Designing a minibinder against KdsC

A phenylalanine, its aromatic ring carried on a helix near a lysine and a tyrosine, is the landmark of one patch on KdsC, the 3-deoxy-D-manno-octulosonate 8-phosphate phosphatase from Endonucleobacter. Here a 63-residue minibinder is mutated against this target. Every structure is computed rather than measured, so read each effect on binding as a prediction.

Target sequence: MTQNKINPEDIRLVIFDIDGVLTDGMLYYSEGGECMKSFNVKDGVGFDLLRNSGIEIAVITAKNSAALACRMKDLKVRHYFPGCRDKKVVFESLKEQLAITNEQVAYVGDDVLDLPVMKEVGLAVAPGDAHFLAQKYAHVITTAASGQGVAREVAELLVGARTDLEEAYDRLVVSVQ

Starting binder: MPEVELEYAKFRGGRFWLLFRAGNRQRLVSLSVRRDGLSDEEAVERIRRALRREIEVVERARR

A model of the two together, with the target as the first chain:
């Protein structure tokens, strides 16, 4: 096994955390608890690009809220695991379900709870403002900060490793018409 | 001190992909460089300039 090679063109699954990756990490509370989340529109295009290129998308998060569920439905995420504190268990289950190896998985995480998975995947990614330990184990640090288009940047990285990005976007535009 | 090694360089999707290793850490860099009408020497120099910042960051980090 060639454990010292990272091949972004081999990635078949991208796993995202929510807070500190798709969001800027801010929590909006009312008397009833967390009442909303703020998402960046750029990441919606990123998810579309990944899907149109045949890359599976999963979300694993410790949070569970109606706003989050609504966003995941809008993004058409089929592998969605809210309320999950043990991310490695879900990661292992996904690999078995999809019949893929560590080297075919990318994981985007921003903090120390992501490290058990980030240390094992074929491509670990951290946002530009992520915790220094997440950045240490990342193979890629995005120029985008958390909540500022991280998933869009990751999508372009992975799809661009396989084909010309302009061509991929041309195909995406045709497919949604 | 770990040395910085280039594990691979490849061209895919109109971009150059460079994997660096420094000890037990790896860092992947992707660069978009226009090559139309350039000699090999001009293309190499543009790639070298685009990479210089990332190489300096990796070298600085091992100190």
């Amino acid at each position: 096994m060639t454990q010292n090679k990272i091949n972004p063109e081999d990635i078949r699954l991208v796993i995202f955390d929510i807070d500190g990756v798709l969001t800027d990490g801010m929590l909006y509370y009312s008397e009833g608890g967390e009442c909303m989340k703020s998402f960046n529109v750029k990441d919606g295009v990123g998810f579309d690009l990944l899907r149109n290129s045949g890359i599976e998308i999963a979300v694993i998060t410790a949070k569970n809220s109606a706003a989050l569920a609504c966003r995941m439905k809008d993004l058409k995420v089929r592998h969605y695991f809210p309320g999950c504190r043990d991310k490695k268990v879900v990661f292992e289950s996904l690999k078995e379900q999809l019949a893929i190896t560590n080297e075919q998985v990318a994981y985007v995480g921003d903090d120390v709870l992501d490290l058990p998975v980030m240390k094992e995947v074929g491509l670990a990614v951290a946002p530009g403002d992520a915790h220094f330990l997440a950045q240490k184990y990342a193979h890629v640090i995005t120029t985008a900060a958390s909540g500022q288009g991280v998933a869009r940047e990751v999508a372009e990285l992975l799809v661009g490793a396989r084909t010309d990005l302009e061509e991929a976007y041309d195909r995406l535009v045709v497919s949604v018409q | 001190m770990p040395e910085v090694e280039l594990e691979y360089a490849k061209f895919r999707g109109g971009r150059f992909w460079l994997l660096f290793r420094a000890g037990n850490r790896q860092r992947l860099v992707s660069l978009s460089v226009r090559r139309d009408g350039l000699s090999d020497e001009e293309a190499v120099e543009r790639i070298r300039r685009a990479l210089r910042r990332e190489i300096e960051v990796v070298e600085r980090a091992r100190r």

Mutations always refer to the binder, and each variant is compared with the parent, the best design so far. The starting design has no reliably modelled position on the target.

1. Problem: What do L19H, R21Y and L28M do to the binder's second and third strands, where the original residues have no dependable contacts? Solution: The trio is expected to reduce affinity. The variant cannot be placed reliably either, so contacts offer no explanation, and the starting design remains the parent.

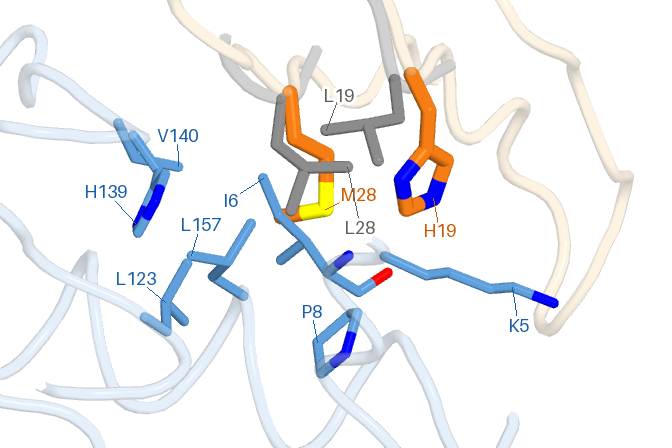
L28M and L19H near the target's Ile6, Pro8 and Val140, with old side chains gray, new ones orange and target residues blue. Each close-up shows one of several predicted models, with close polar atoms joined by dashes; the description keeps to bonds found in a majority of the models.

2. Problem: How does the same unplaced parent respond to R21Y, Q26Y and R27A, which remove two positive charges and add two rings? Solution: These mutations are predicted to be damaging and are dropped. The binding mode stays uncertain, leaving the cause unknown.

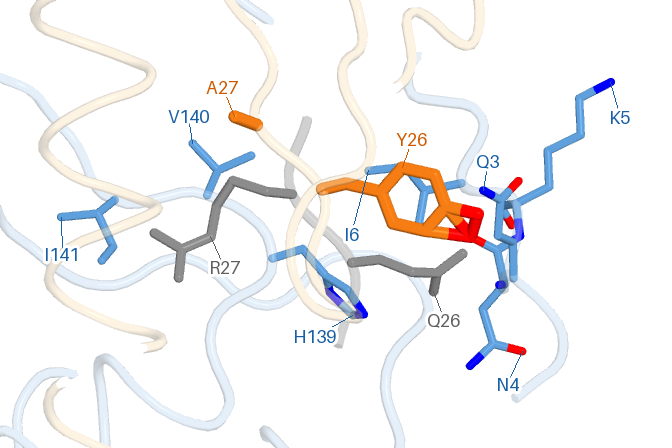
Q26Y and R27A with the target's Asn4, Ile6 and His139.

3. Problem: What about E7R, a charge reversal in the first strand, with the conservative R25K in the third? Neither original residue has a known partner. Solution: Predicted affinity falls, again without a trustworthy complex to interpret. The parent stays.

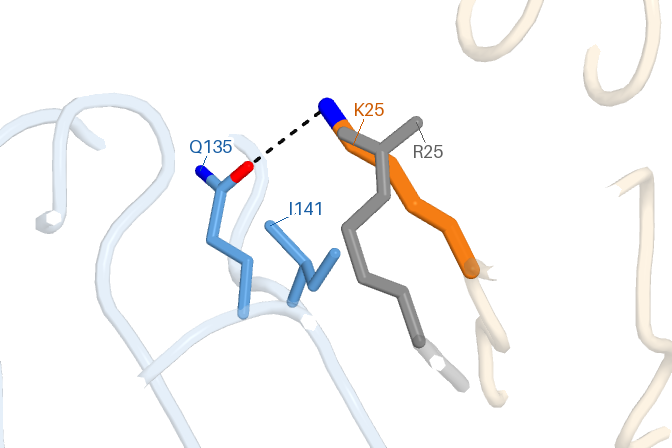
R25K beside the target's Gln135 and Ile141, with the old binder overlaid on the new pose.

4. Problem: What happens with G13F in a loop, L19Y in the second strand and R27K in the third, all still without defined contacts? Solution: The variant is expected to enhance affinity and becomes the parent. A defined interface appears. Phe13 lies against the target's Ala161, Arg162, Thr163 and Asp164, and Tyr19 against its Ile6. Lys27 hydrogen-bonds to the target backbone at Gln135, Lys136 and Ala138 and rests on His139. The rings plausibly supply packing surface while the lysine's amine suits carbonyl oxygens at a helix end, though no mutation can take sole credit.

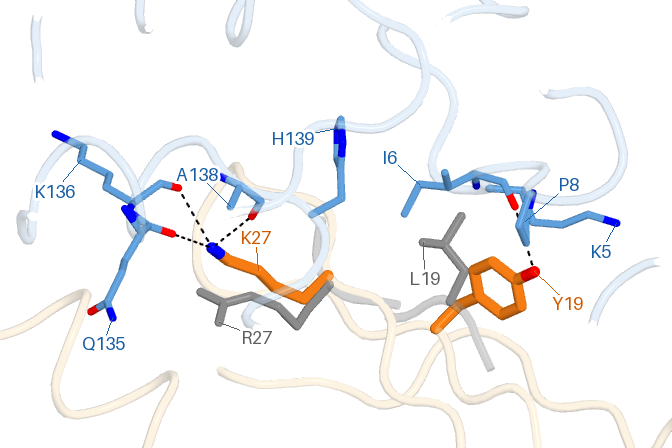
R27K and L19Y with the target's Ile6, Gln135, Lys136, Ala138 and His139.

5. Problem: What follows from F13L and Y19Q, which replace the rings resting on the target's Ala161 to Asp164 stretch and its Ile6? Solution: The pair is predicted to be tolerated, with no real change, so the parent is kept. Leu13 covers only the target's Arg162 and Thr163, while Gln19 still meets Ile6 and adds hydrogen bonds to the backbone of Asn4 and Ile6. Elsewhere, contacts are traded: the binder's Trp17 leaves the target's Gly160, and its Arg53 reaches Phe132. Gains may offset losses, and neither ring appears indispensable.

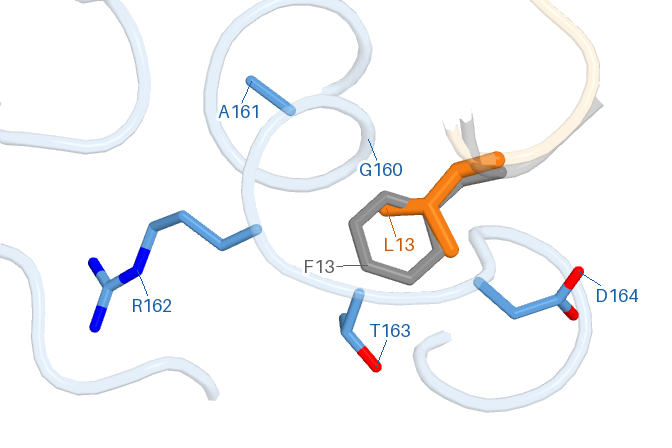
F13L against the target's Gly160 to Asp164.

6. Problem: How do E7D and F13R fare? The binder's Glu7 has no steady partner, while its Phe13 covers the target's Ala161 to Asp164. Solution: A large drop in affinity is expected, and the variant is discarded. It no longer docks convincingly. A positive charge beside the target's Arg162 may be a poor substitute for nonpolar packing, although E7D could contribute.

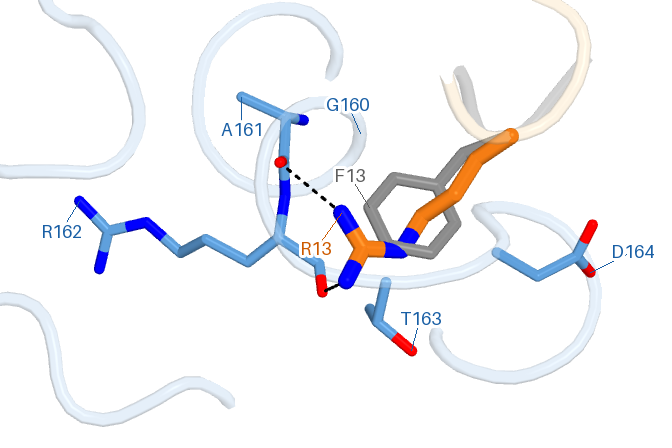
F13R with the target's Ala161, Arg162, Thr163 and Asp164.

7. Problem: What comes of Y19E, S30Y and A61W? In the parent, Tyr19 contacts the target's Ile6, Ser30 grazes its Leu157, and Ala61, on the binder's helix, meets its Lys136. Solution: The combination is predicted to be severely damaging and is not kept. No reliable placement survives. A charge against isoleucine or crowding by two large rings could each be responsible.

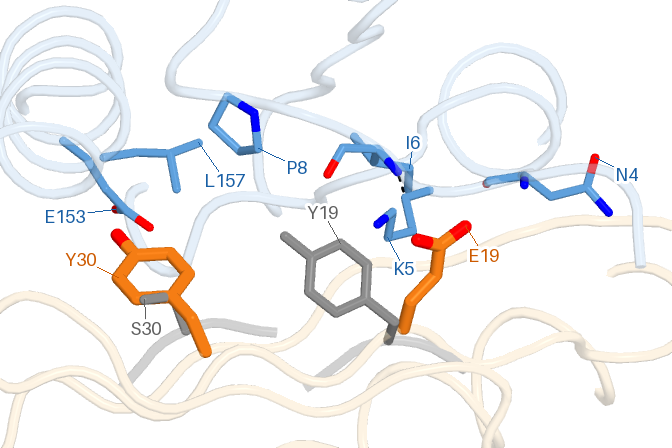
Y19E and S30Y near the target's Ile6, Pro8, Glu153 and Leu157.

8. Problem: What is the effect of F16I, at a strand position without steady target contact, and E54N, at a helix position that brushes the target's Ile141? Solution: Together they are expected to enhance affinity greatly, giving a new parent. Ile16 makes no steady contact, and Asn54 only skims the target's His139 and Ile141. The binder's Arg53 gains a hydrogen bond to the backbone of the target's Thr142, while its Arg60 loses one to Gln135. These shifts hardly explain so large a gain; better seating of the helix is one possibility.

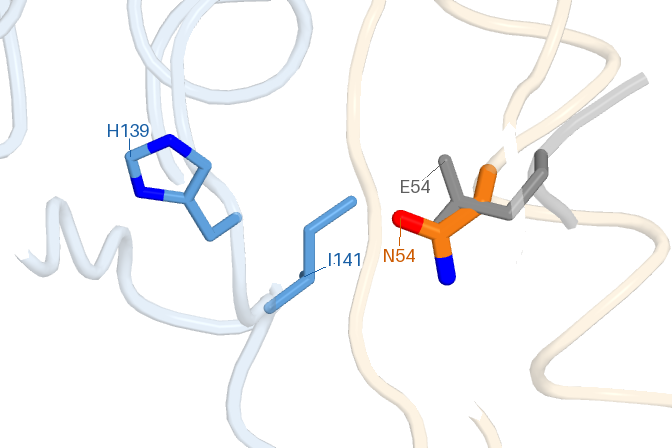
E54N beside the target's His139 and Ile141.

9. Problem: What do the loop mutations F13H and R35I bring? Phe13 sits on the target's Ala161 to Asp164, whereas the binder's Arg35 has no lasting contact. Solution: The pair is predicted to be highly damaging, and the parent stands. The binding mode becomes uncertain. Histidine is aromatic but polar, so alongside the leucine and arginine variants this suggests that position 13 prefers a nonpolar side chain, though R35I clouds the comparison.

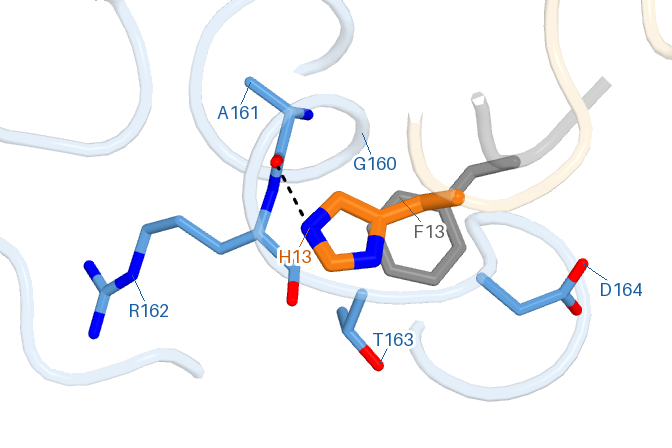
F13H with the target's Gly160 to Asp164.

10. Problem: How does the third strand take R25I and Q26N? Arg25 leans on the target's Tyr137 and Lys136, close to the latter's like charge, and Gln26 rests on its Ile6. Solution: Affinity is expected to fall sharply, so both are dropped. Ile25 only brushes the target's Lys136 and Ala138. Asn26 keeps the Ile6 contact and adds a hydrogen bond to the target backbone at Asn4. Losing arginine's long reach to Tyr137 may cost more than relieving the repulsion saves.

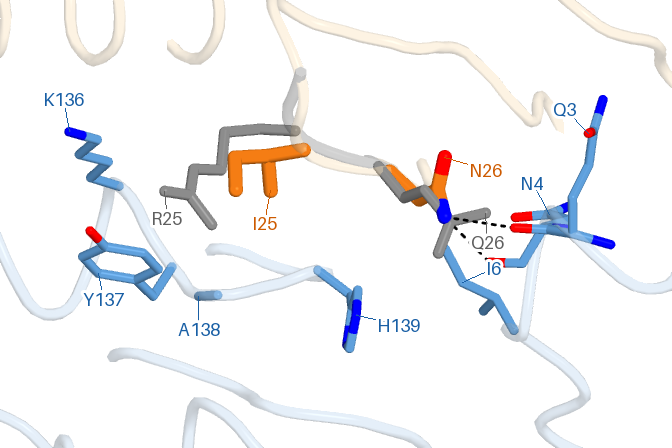
Q26N and R25I with the target's Asn4, Ile6, Lys136 and Tyr137.

11. Problem: What about R25Q, Q26E and S32D? Arg25 contacts the target's Lys136 and Tyr137, Gln26 its Ile6, and Ser32 nothing consistently. Solution: This set is expected to reduce affinity and is left behind. Gln25 holds the target's Lys136 but misses Tyr137, Glu26 makes only glancing contacts, and Asp32 finds no partner. Despite new hydrogen bonds elsewhere, the binder's Arg34 loses its salt bridge to the target's Asp164, and its Arg53 leaves Ile141 and Thr142. Lost packing on Tyr137 is again a suspect.

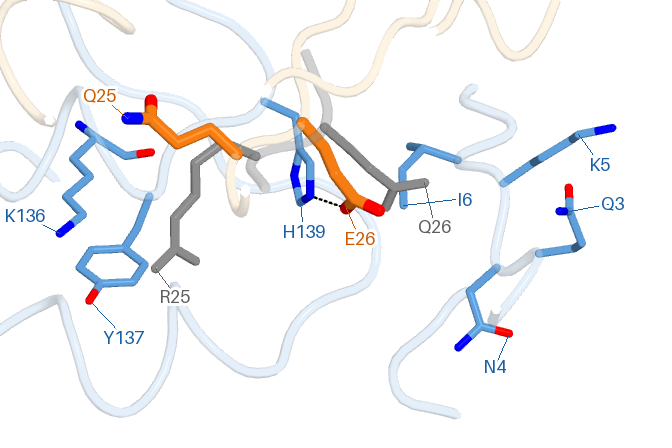
Q26E and R25Q near the target's Ile6, Lys136, Tyr137 and His139.

12. Problem: What results from K27D and N54W? Lys27 bonds to the target backbone at Gln135, Lys136 and Ala138, and Asn54 lightly touches its His139 and Ile141. Solution: The variant is predicted to be very damaging and is rejected. It has no convincing bound position. Aspartate cannot donate lysine's hydrogen bonds and would probably repel carbonyl oxygens, while tryptophan may add crowding.

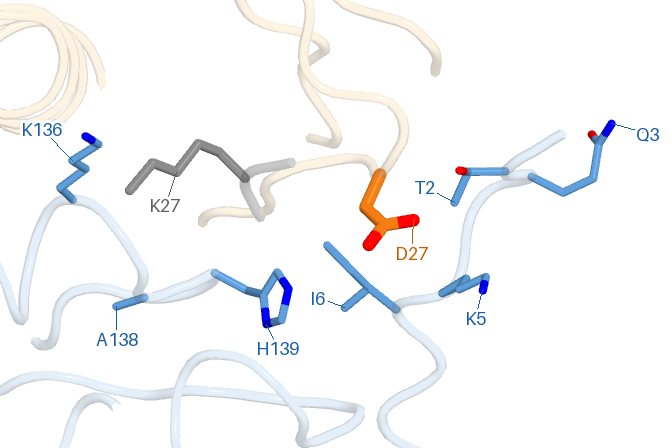
K27D with the target's Lys136, Ala138 and His139, the variant overlaid on the parent's pose.

13. Problem: How do Q26E, R34K and R62E perform? Gln26 lies on the target's Ile6, Arg34 pairs with its Asp164, and Arg62 has no steady partner. Solution: They are predicted to be advantageous, and all pass into the new parent. Glu26 stays on Ile6, Lys34 merely grazes the target's Glu166, and Glu62 remains unengaged. The binder's Lys10 loses a salt bridge to the target's Glu9, but its Arg25 no longer crowds the like-charged Lys136. That relief may help, although the contacts do not clearly explain the gain.

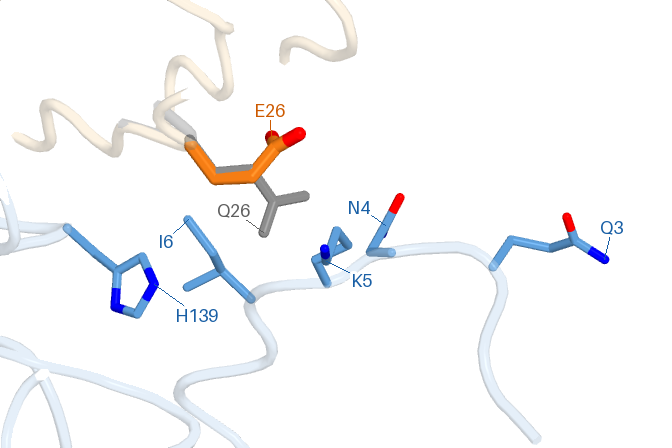
Q26E beside the target's Asn4, Lys5, Ile6 and His139.

14. Problem: What do Y8L and K10E do in the first strand, where Tyr8 has no steady contact and Lys10 just reaches the target's Glu9? Solution: They are expected to reduce affinity substantially, and the parent is retained. Leu8 brushes the target's Lys5, and Glu10 has no stable partner. Such faint contacts explain little, but repulsion from Glu9 or a less stable binder sheet could be involved.

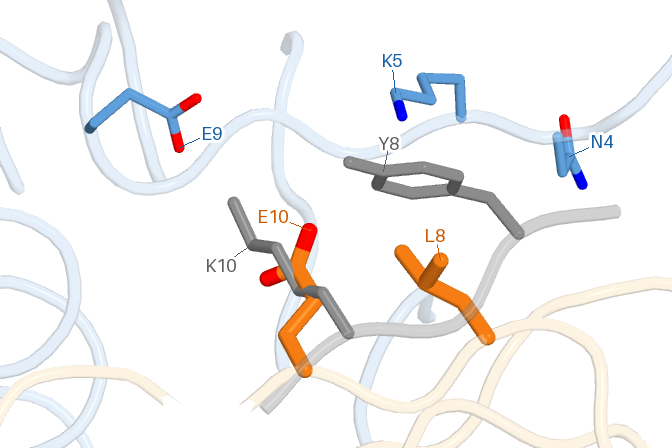
Y8L and K10E with the target's Asn4, Lys5 and Glu9.

15. Problem: What happens with A22V and S32D, at strand positions that make no steady target contact? Solution: Predicted affinity rises, and this variant becomes the parent. Val22 stays off the interface, and Asp32 skims the target's Leu165. The binder's Arg15 now rests on the target's Leu157, and its Arg35 forms a salt bridge with Glu156. The benefit may be indirect, since valine favors strands and aspartate could orient nearby arginines. S32D also appears in the unsuccessful variant 11, so context may matter.

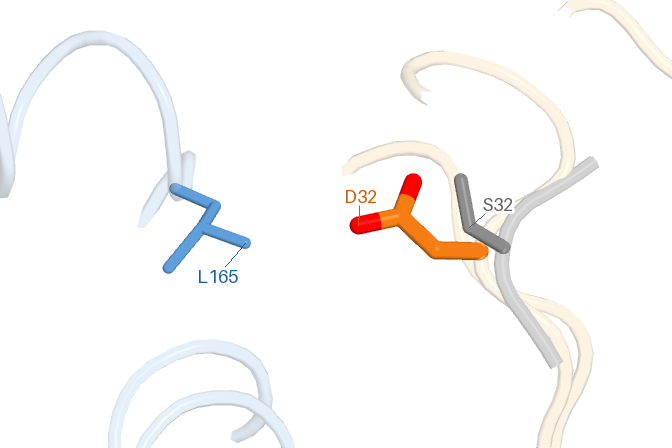
S32D next to the target's Leu165.

16. Problem: How do K34A, V57I and A61H compare? In this parent, Lys34 forms a salt bridge with the target's Asp164, Val57 meets its Gln135 and Lys136, and Ala61 its Phe132 and Lys136. Solution: The change is predicted to be damaging and is not adopted. Ala34 loses the bridge, Ile57 keeps valine's partners, and His61 retains only Phe132. The binder's Arg60 also leaves Phe132, though its Arg53 gains a hydrogen bond to the target backbone at Gly128. The missing charge pair or a bulkier helix face could account for the decline.

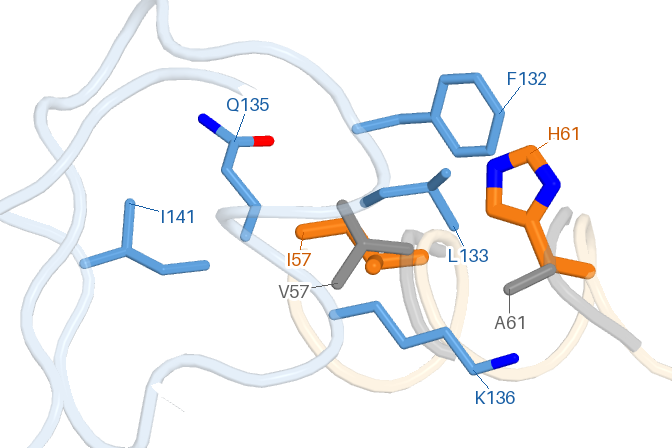
V57I and A61H against the target's Phe132, Gln135 and Lys136.

17. Problem: What is the result of E7D, R15M and R53Y? Glu7 has no steady partner, Arg15 lies on the target's Leu157 and Gly160, and Arg53 hydrogen-bonds to its Gln135. Solution: The variant is expected to reduce affinity, so the parent stays. Asp7 grazes the target's Asn4, and Met15 keeps only Gly160. Tyr53 preserves the Gln135 bond, adds one to the target backbone at Gly128, and packs against Gln135 and Ile141. Losing the Leu157 contact or two positive charges may outweigh these additions.

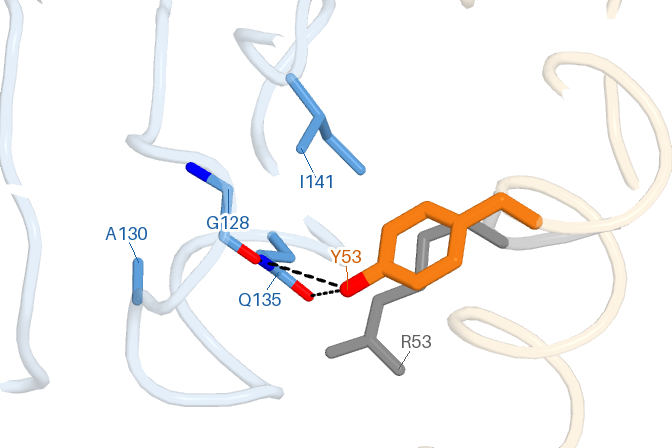
R53Y with the target's Gly128, Ala130, Gln135 and Ile141.

The best design overall is variant 15, which carries G13F, F16I, L19Y, A22V, Q26E, R27K, S32D, R34K, E54N and R62E. It is expected to bind far better than the start, and its interface is modelled with confidence.

Final binder: MPEVELEYAKFRFGRIWLYFRVGNREKLVSLDVKRDGLSDEEAVERIRRALRRNIEVVERAER

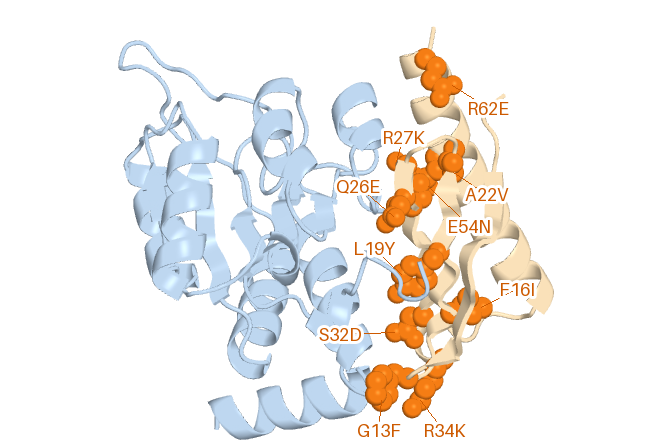
The final complex, with the target pale blue, the binder pale orange and side chains that differ from the start as orange spheres.

So what does KdsC want? The predictions favor a nonpolar side chain, phenylalanine or perhaps leucine, at binder position 13, against the target's Ala161 to Asp164. They favor lysine at 27 to bond with the target backbone at Gln135, Lys136 and Ala138, and a long arginine at 25 to reach its Tyr137. The binder's Leu28 pairs backbone to backbone with the target's His139 and covers Ile6 and Val140. Tyr19 and Glu26 of the binder also rest on Ile6, while its Trp17 and Arg15 cover the target's Leu157 and Gly160.

Positive residues at binder positions 34 and 35 suit the target's Asp164 and Glu156. On the binder's helix, Arg53 bonds to the target's Gln135, while Val57, Arg60 and a small Ala61 fit around its Phe132, Gln135 and Lys136.

The predictions disfavor arginine or histidine at binder position 13, acids at 10, 19 or 27, shorter uncharged residues at 25, and bulky rings at 30, 54 or 61. Each of these comes with other mutations, so the cautions are inferences rather than isolated effects.